# Designing a nanobody against an Enterobacterales gene expression modulator

The starting design was a 117-residue nanobody (VHH) set against a mostly helical surface of a gene expression modulator from Enterobacterales. All structures and binding effects described here were computed, and none was measured. Numbering is sequential along each chain and follows no antibody scheme.

Target sequence: MQYARTMTKKDWLYILRQLRHKESLEKIIDKKNYELSDAELAVFWGAADHRLAELITGTLYDHVPVEIWRHVR

Starting nanobody: QVQLQESGGGLVQPGGSLRLSCAASGFTLEDYSVRWYRQAPGEEREFVAFIFARTGYTNYADSVKGRFTISRDNGKNTLYLQMNSLKPEDTAVYFCVAYDDSGGSSWGQGTQVTVSS

The two are predicted to dock like this:
Amino acid sequence: MQYARTMTKKDWLYILRQLRHKESLEKIIDKKNYELSDAELAVFWGAADHRLAELITGTLYDHVPVEIWRHVR
Amino acid sequence: QVQLQESGGGLVQPGGSLRLSCAASGFTLEDYSVRWYRQAPGEEREFVAFIFARTGYTNYADSVKGRFTISRDNGKNTLYLQMNSLKPEDTAVYFCVAYDDSGGSSWGQGTQVTVSS
Repeated sequence: MQYARTMTKKDWLYILRQLRHKESLEKIIDKKNYELSDAELAVFWGAADHRLAELITGTLYDHVPVEIWRHVR
Repeated sequence: QVQLQESGGGLVQPGGSLRLSCAASGFTLEDYSVRWYRQAPGEEREFVAFIFARTGYTNYADSVKGRFTISRDNGKNTLYLQMNSLKPEDTAVYFCVAYDDSGGSSWGQGTQVTVSS
């Protein structure tokens, strides 16, 4: 092991894609709010927001299009 | 330059209500995830509520759930925290924090809320 690895948005998104239901994602969001530092939360929230859009639309995205964000609001 | 300014704090009796405001300048608030924290003297910061940038998903700490409501007014570029049924244990300085996708954060200066008889 060379050094501790900081979780990226991509790393979080990979994990969050194991969750198939919006309710399961919401439970993980709640848990992480108490577990992560401010800097870690900022990265996690980007991934969680992305995954929430995927679950709402039923479509996976590399980058969520601007028009999709308008639909999931 | 991203700037946040909280307002609306004050002294209120138990059972009362306050609405805190977090006015943003230098950026479009709805493009950022925003979190309310609070901190009492000698204690660590406590998460209160957040709203996601894009989806607008909201969540609350268990201690405030059902009593506090986070919302945005895009026309005023302002975030609100409506606090109802206030208790002495809600006494703290309240901060809003905006987060970008890169892990950066911008903090307001805080606004004091005091719940006392």

The binder's S33, R35, F50, F52 and Y99 surrounded target W45. In CDR2, R54 and T55 hydrogen-bonded to target D49, while Y57 and N59 met the helix bearing target E26, I29 and D30. The binder's framework also took part, with Y37 and R45 engaging target D38 and F47 resting on target N33 and Y34. Binder E30 formed a salt bridge with target R73.

Each round made replacements in the current lead, initially this design, and was compared with it.

## Round 1: F52H, Y57H and N59W

Binder F52 lay against target I29, W45, A48, D49 and L52, binder Y57 against target E26, I29 and L52, and binder N59 hydrogen-bonded to target D30. The variant was expected to be a weaker binder. It had no reliable pose. Smaller, more polar histidines may cover this largely hydrophobic patch poorly, though the bulky tryptophan could also be responsible.

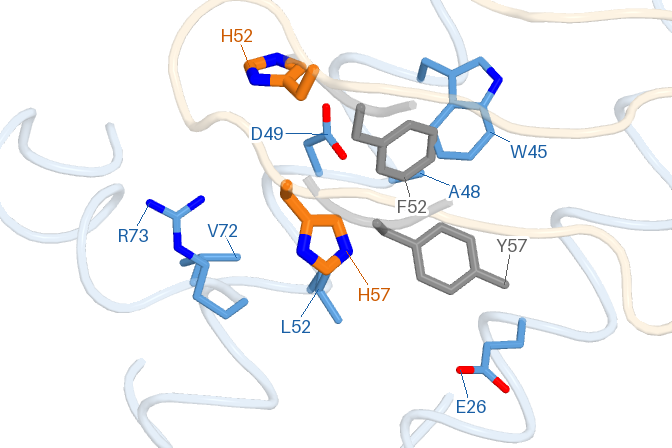
F52H and Y57H near target E26, W45, D49 and L52, with old side chains gray, new ones orange and target residues blue. The close-ups each come from a single predicted structure, whose polar contacts are dashed; some don't hold up in repeat predictions, and the text doesn't count them.

## Round 2: T55V

Binder T55 hydrogen-bonded to target D49 through both backbone and side chain, and touched target D49 and L52. Valine was expected to give a weaker binder, and its placement was uncertain. Valine has nearly threonine's shape but no hydroxyl, which suggests that the side-chain bond to the aspartate mattered.

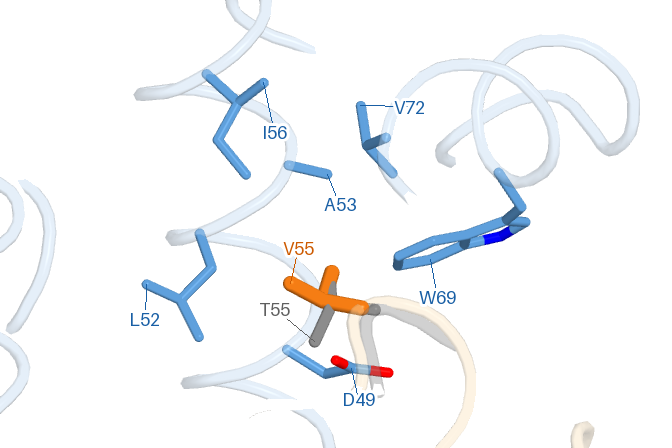
T55V beside target D49, L52 and A53.

## Round 3: T55F and Y57R

These replacements altered the binder's threonine at target D49 and its tyrosine over target E26, I29 and L52. A weaker binder was expected. No dependable pose emerged. Phenylalanine cannot supply the hydroxyl bond, and arginine may be a poor substitute for a ring on hydrophobic side chains.

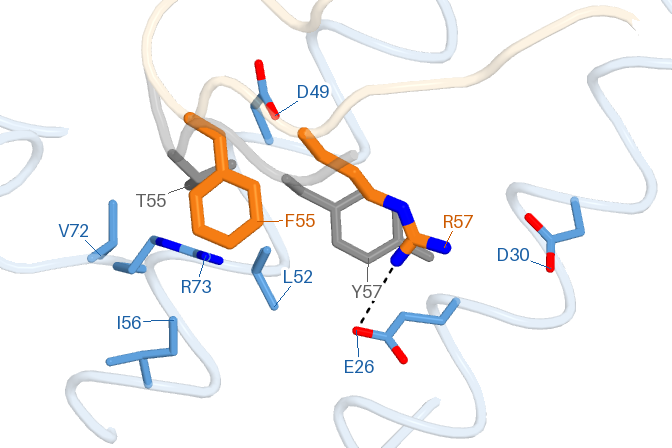
T55F and Y57R near target E26, D30, D49 and L52.

## Round 4: T55I, Y57Q and G103S

The same two binder positions changed along with G103 in CDR3, which grazed target A39, A42 and V43. This combination was expected to be a weaker binder. The complex could not be modelled with confidence. Losing the hydroxyl was again a plausible cause, but the three effects could not be separated.

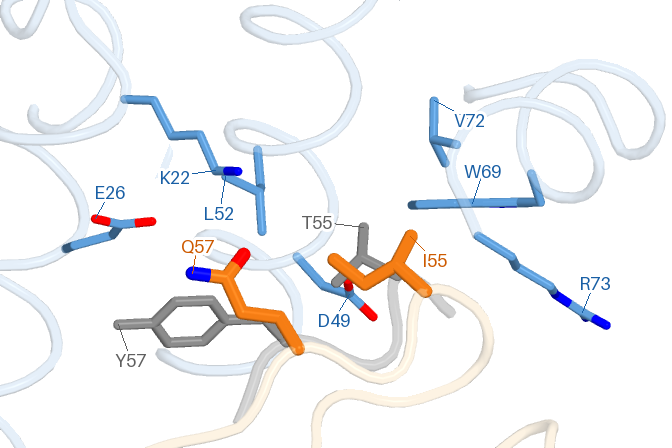
T55I and Y57Q, laid onto the earlier pose, near target E26, D49 and L52.

## Round 5: R54S and D101N

Binder R54 lay along target D49 and W69, its backbone bonded to that aspartate, while binder D101 only brushed target K9 and G46. The pair was expected to make a weaker binder. Its pose was unresolved. Serine lacks arginine's reach and positive charge, and asparagine removes a negative charge near the target lysine, so either could have contributed.

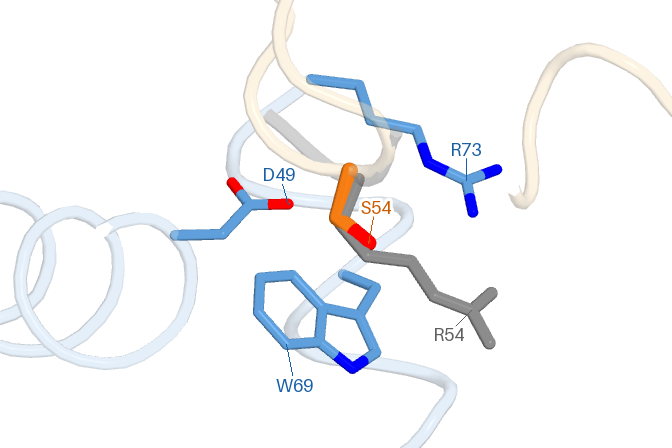
R54S near target D49, W69 and R73.

## Round 6: T58S

Binder T58, in CDR2, had no lasting contact with the target. With serine there, the design was expected to be a much stronger binder, and it became the current lead. S58 also stayed clear of the target, but binder Y99 gained a hydrogen bond to target D38. The effect may have been indirect, as the local contacts do not explain it.

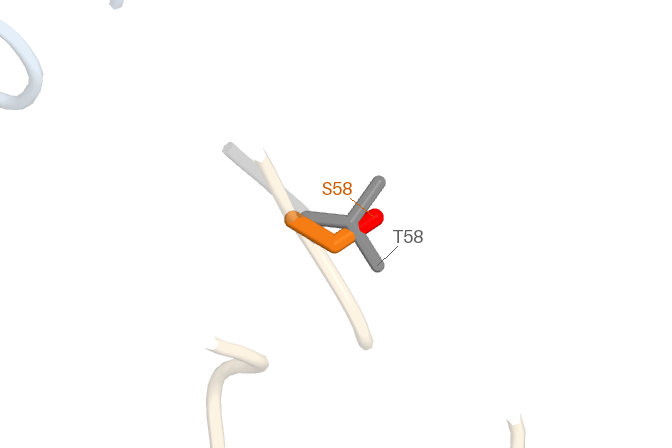
T58S, with no target residue close enough to draw.

## Round 7: R54I

This replacement changed only the binder arginine lying on target D49 and W69. The result was expected to be a weaker binder. Isoleucine kept those contacts and the backbone bond, but its neighbours shifted: binder F52 lost target L52, and binder T55 packed on target I56 instead of D49. A long, positive side chain probably suits this spot beside the aspartate better than a branched hydrocarbon.

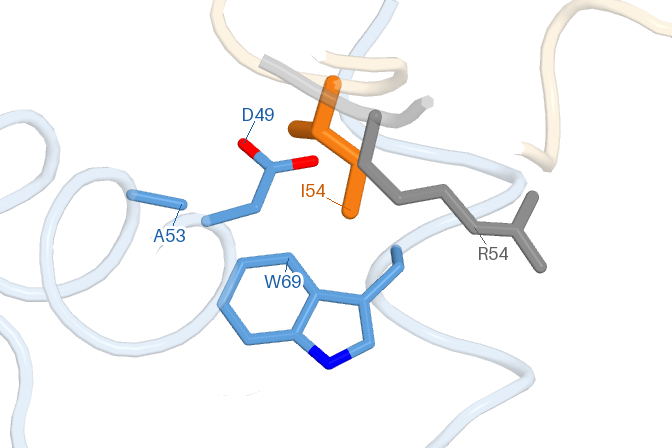
R54I beside target D49, A53 and W69.

## Round 8: T55G, Y99F and D101Y

In the current lead, binder T55 bonded to target D49, and binder D101 formed a salt bridge with target K9. Binder Y99 bonded to target D38 and lay on D38, A42 and W45. The triple variant was expected to be a much weaker binder. It found no convincing pose, perhaps because three polar side-chain interactions were removed at once.

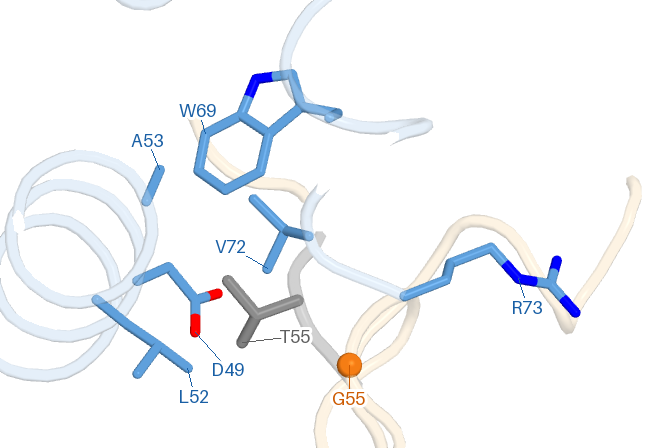
T55G near target D49, L52 and W69.

## Round 9: G103A

Binder G103 made only glancing contact with target A39, A42 and V43. Adding a methyl group was expected to produce a much weaker binder. The alanine had no steady target contact. Binder R35 lost a hydrogen bond to target N33, while binder R54 and D62 gained backbone bonds to target R73 and Y34, respectively. CDR3 may need glycine's flexibility here, since these contacts hardly account for so large an effect.

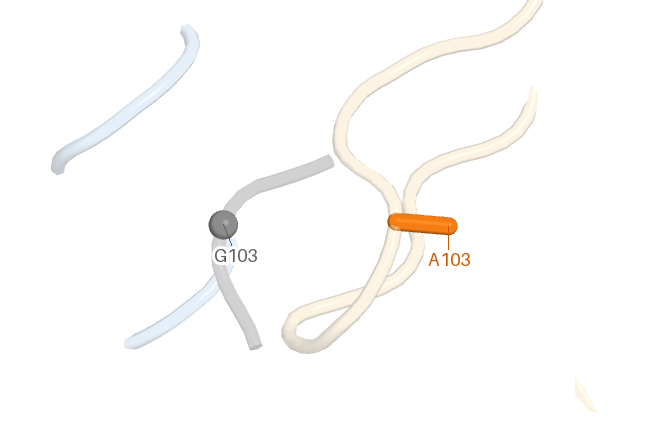
G103A, with the old binder laid onto the new pose and no target residue close enough to draw.

## Round 10: F52L and S105T

Binder F52 spanned target I29, W45, A48, D49 and L52, whereas binder S105 had no steady contact. The variant was expected to be a stronger binder and took over as the current lead. The leucine packed only on target W45 and D49, the threonine skimmed target D38, and binder R54 gained a backbone bond to target R73. A smaller hydrophobic side chain may have let CDR2 settle better, although neither replacement was tried alone.

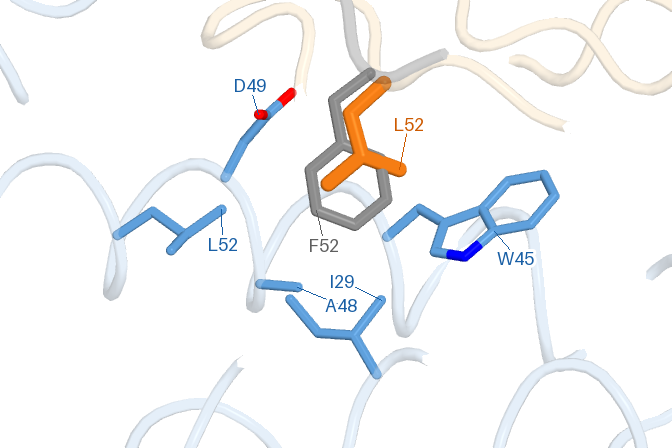
F52L among target I29, W45, A48, D49 and L52.

## Round 11: L52I, Y57S and S102K

Binder L52 rested on target W45 and D49, and binder S102 grazed target V43. Binder Y57 covered target E26, I29 and L52 and by now also bonded to target D30. A much weaker binder was expected from these changes. No trustworthy pose was found. Serine would leave the tyrosine's patch exposed, and isoleucine's branching near the backbone may fit poorly against the tryptophan.

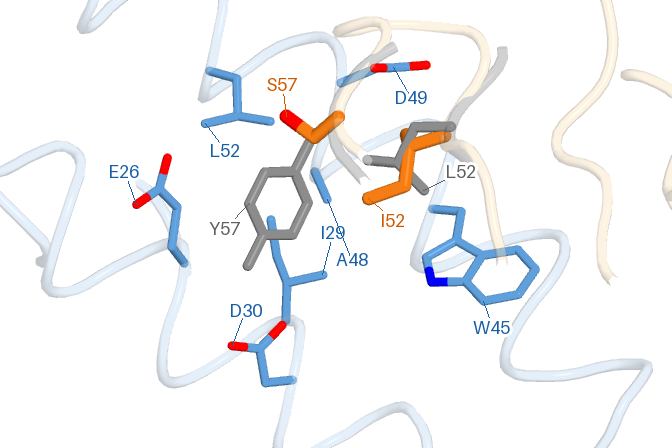
L52I and Y57S, laid onto the earlier pose, near target I29, D30, W45 and D49.

## Round 12: S33P, L52R and G103K

Binder S33 and L52 both touched target W45, the leucine also met target D49, and binder G103 lay at the interface's edge by target A39, A42 and V43. The variant was expected to be a much weaker binder. Its position on the target was uncertain. Proline could distort CDR1, arginine would put charge on a largely hydrophobic patch, and lysine would remove the flexible glycine.

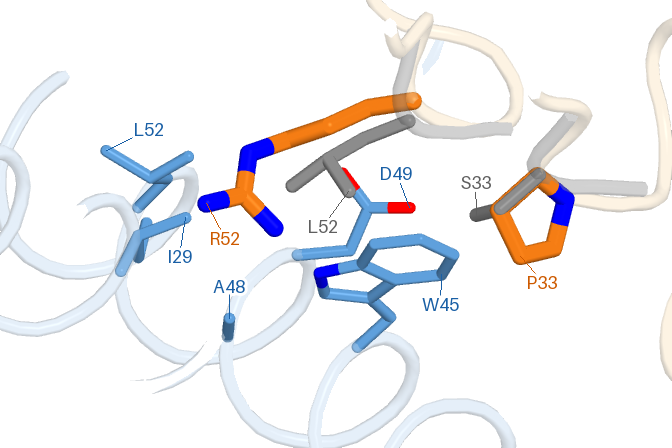
L52R and S33P, laid onto the earlier pose, near target I29, W45 and D49.

## Round 13: R54K, G56L and D101E

Binder R54 packed on target D49 and W69, with backbone bonds to D49 and R73. Binder G56 had no steady contact, and binder D101 paired with target K9. Together the replacements were expected to give a stronger binder, which became the current lead.

Lysine preserved arginine's charge and contacts. The new leucine packed on target R73, and binder T55 reached target W69. Glutamate kept the salt bridge and packed on target K9 and G46. The added packing probably helped, but no single replacement can be credited.

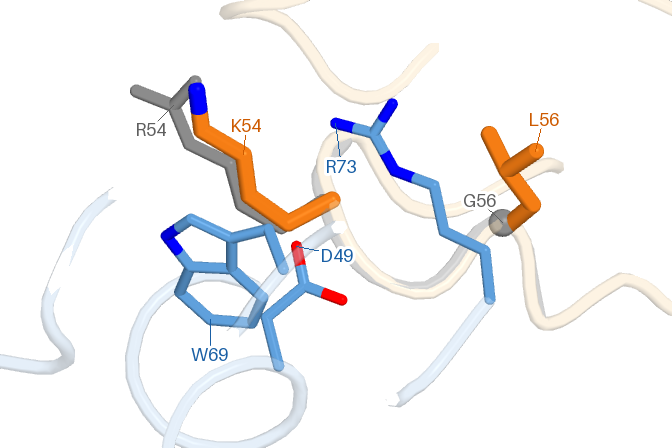
R54K and G56L near target D49, W69 and R73.

## Round 14: E30P

Binder E30 formed a salt bridge with target R73. With proline, the design was expected to be about as strong a binder, so the current lead stayed. The bridge disappeared, as did binder E101's packing on target K9. However, binder R72 no longer sat close to target R73, and relief of that repulsion may have offset the losses.

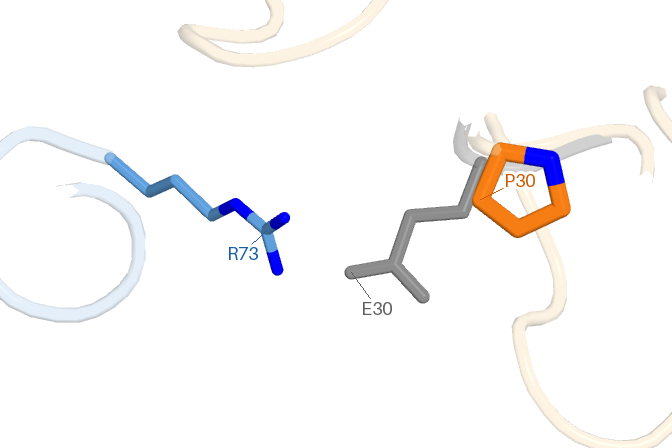
E30P near target R73.

## Round 15: Y32N and D100S

Binder Y32 had no persistent target contact, and binder D100 just reached target A42. Expected binding strength was essentially unchanged, and the current lead was kept. The asparagine stayed off the target and the serine still grazed target A42, consistent with both positions being peripheral.

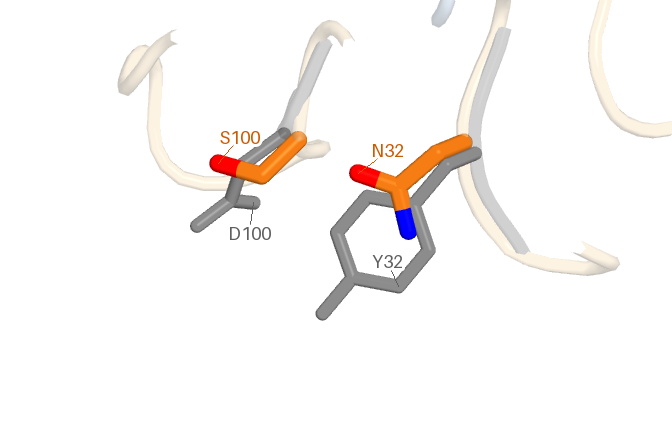
D100S and Y32N, with no target residue close enough to draw.

## Round 16: F50H and L52K

Binder F50 packed on target I29, N33 and W45, next to binder L52 on target W45 and D49. This pair was expected to yield a much weaker binder. The model offered no reliable pose. Making both side chains more polar probably undermined the hydrophobic cover around the tryptophan.

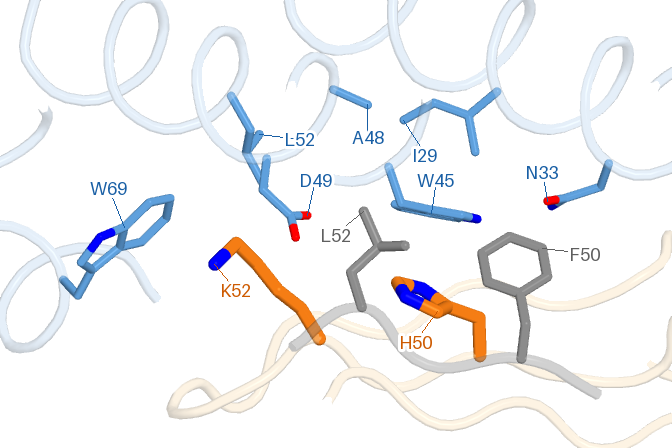
L52K and F50H near target I29, N33, W45 and D49.

## Round 17: L52V, K54N and G104Y

Binder L52 touched target W45 and D49, binder K54 engaged target D49, W69 and R73, and binder G104 brushed target A42. The variant was expected to be a much weaker binder. It adopted a different pose, with valine on target W69, asparagine lacking steady contact and tyrosine still only brushing target A42. The two shorter CDR2 side chains may have failed to anchor the loop.

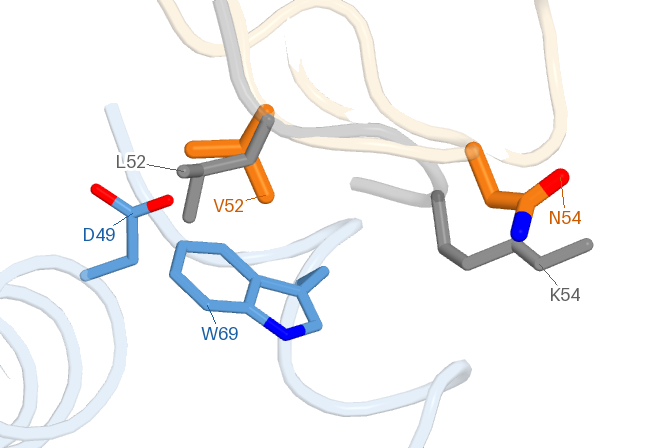
L52V and K54N near target D49 and W69, with the old binder laid onto the new pose.

## Round 18: V34M and E101D

Binder V34 made no steady target contact, while binder E101 packed on target K9 and G46 and formed a salt bridge with the lysine. The variant was expected to be a comparable binder and did not displace the current lead. Methionine stayed off the target, and aspartate only grazed target A42 and V43. The salt bridge therefore seemed dispensable in this setting.

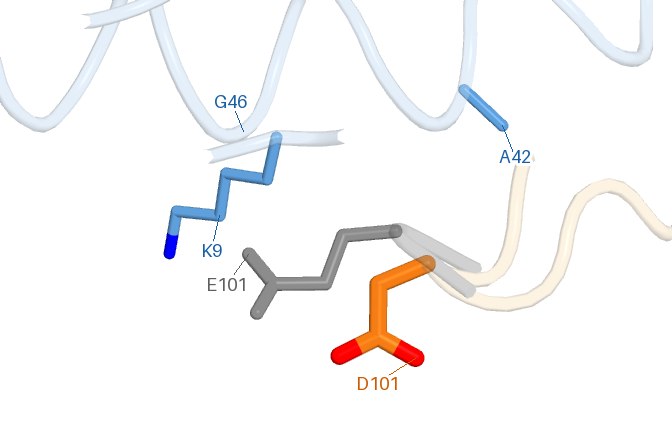
E101D near target K9, A42 and G46.

## The resulting design

The best design came from round 13 and carried F52L, R54K, G56L, T58S, D101E and S105T. It was expected to be a much stronger binder than the starting nanobody, and its interface was modelled with confidence.

Final sequence: QVQLQESGGGLVQPGGSLRLSCAASGFTLEDYSVRWYRQAPGEEREFVAFILAKTLYSNYADSVKGRFTISRDNGKNTLYLQMNSLKPEDTAVYFCVAYDESGGTSWGQGTQVTVSS

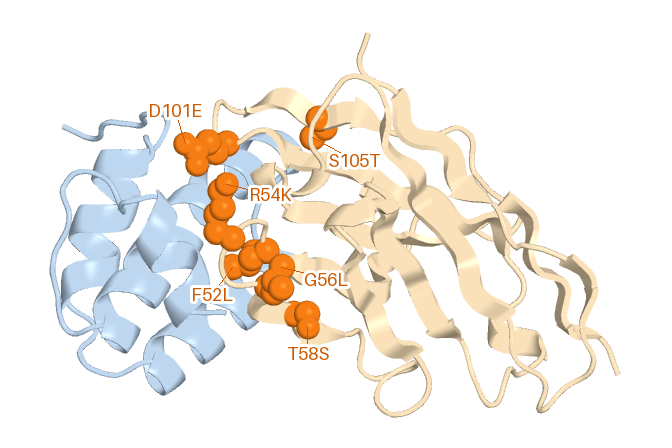
The whole final complex, with the target pale blue, the binder pale orange and side chains that differ from the start as orange spheres.

## What the predictions favor

The predictions favor hydrophobic cover over target W45 and I29, supplied by binder F50, L52, Y57 and Y99. The two tyrosines also hydrogen-bonded to target D30 and D38, and binder R35 and R45 formed salt bridges with D38. At target D49, they favor a backbone-bonded CDR2 with threonine's hydroxyl at binder position 55 and a long, positive side chain at 54. Serine at binder position 58 and glycine at 103 were preferred despite little or no direct contact, and leucine at 56 belonged to a favorable combination.

The predictions argue against removing the hydroxyl at binder position 55, putting isoleucine at 54 or enlarging G103. Variants with polar or charged residues at 50 or 52, isoleucine or valine at 52, or no tyrosine at 57 also fared poorly, though always alongside other replacements. Binder positions 30, 32, 34 and 100 tolerated the changes tried, and the outlying salt bridges to target K9 and R73 appeared less important than the core around target W45 and D49.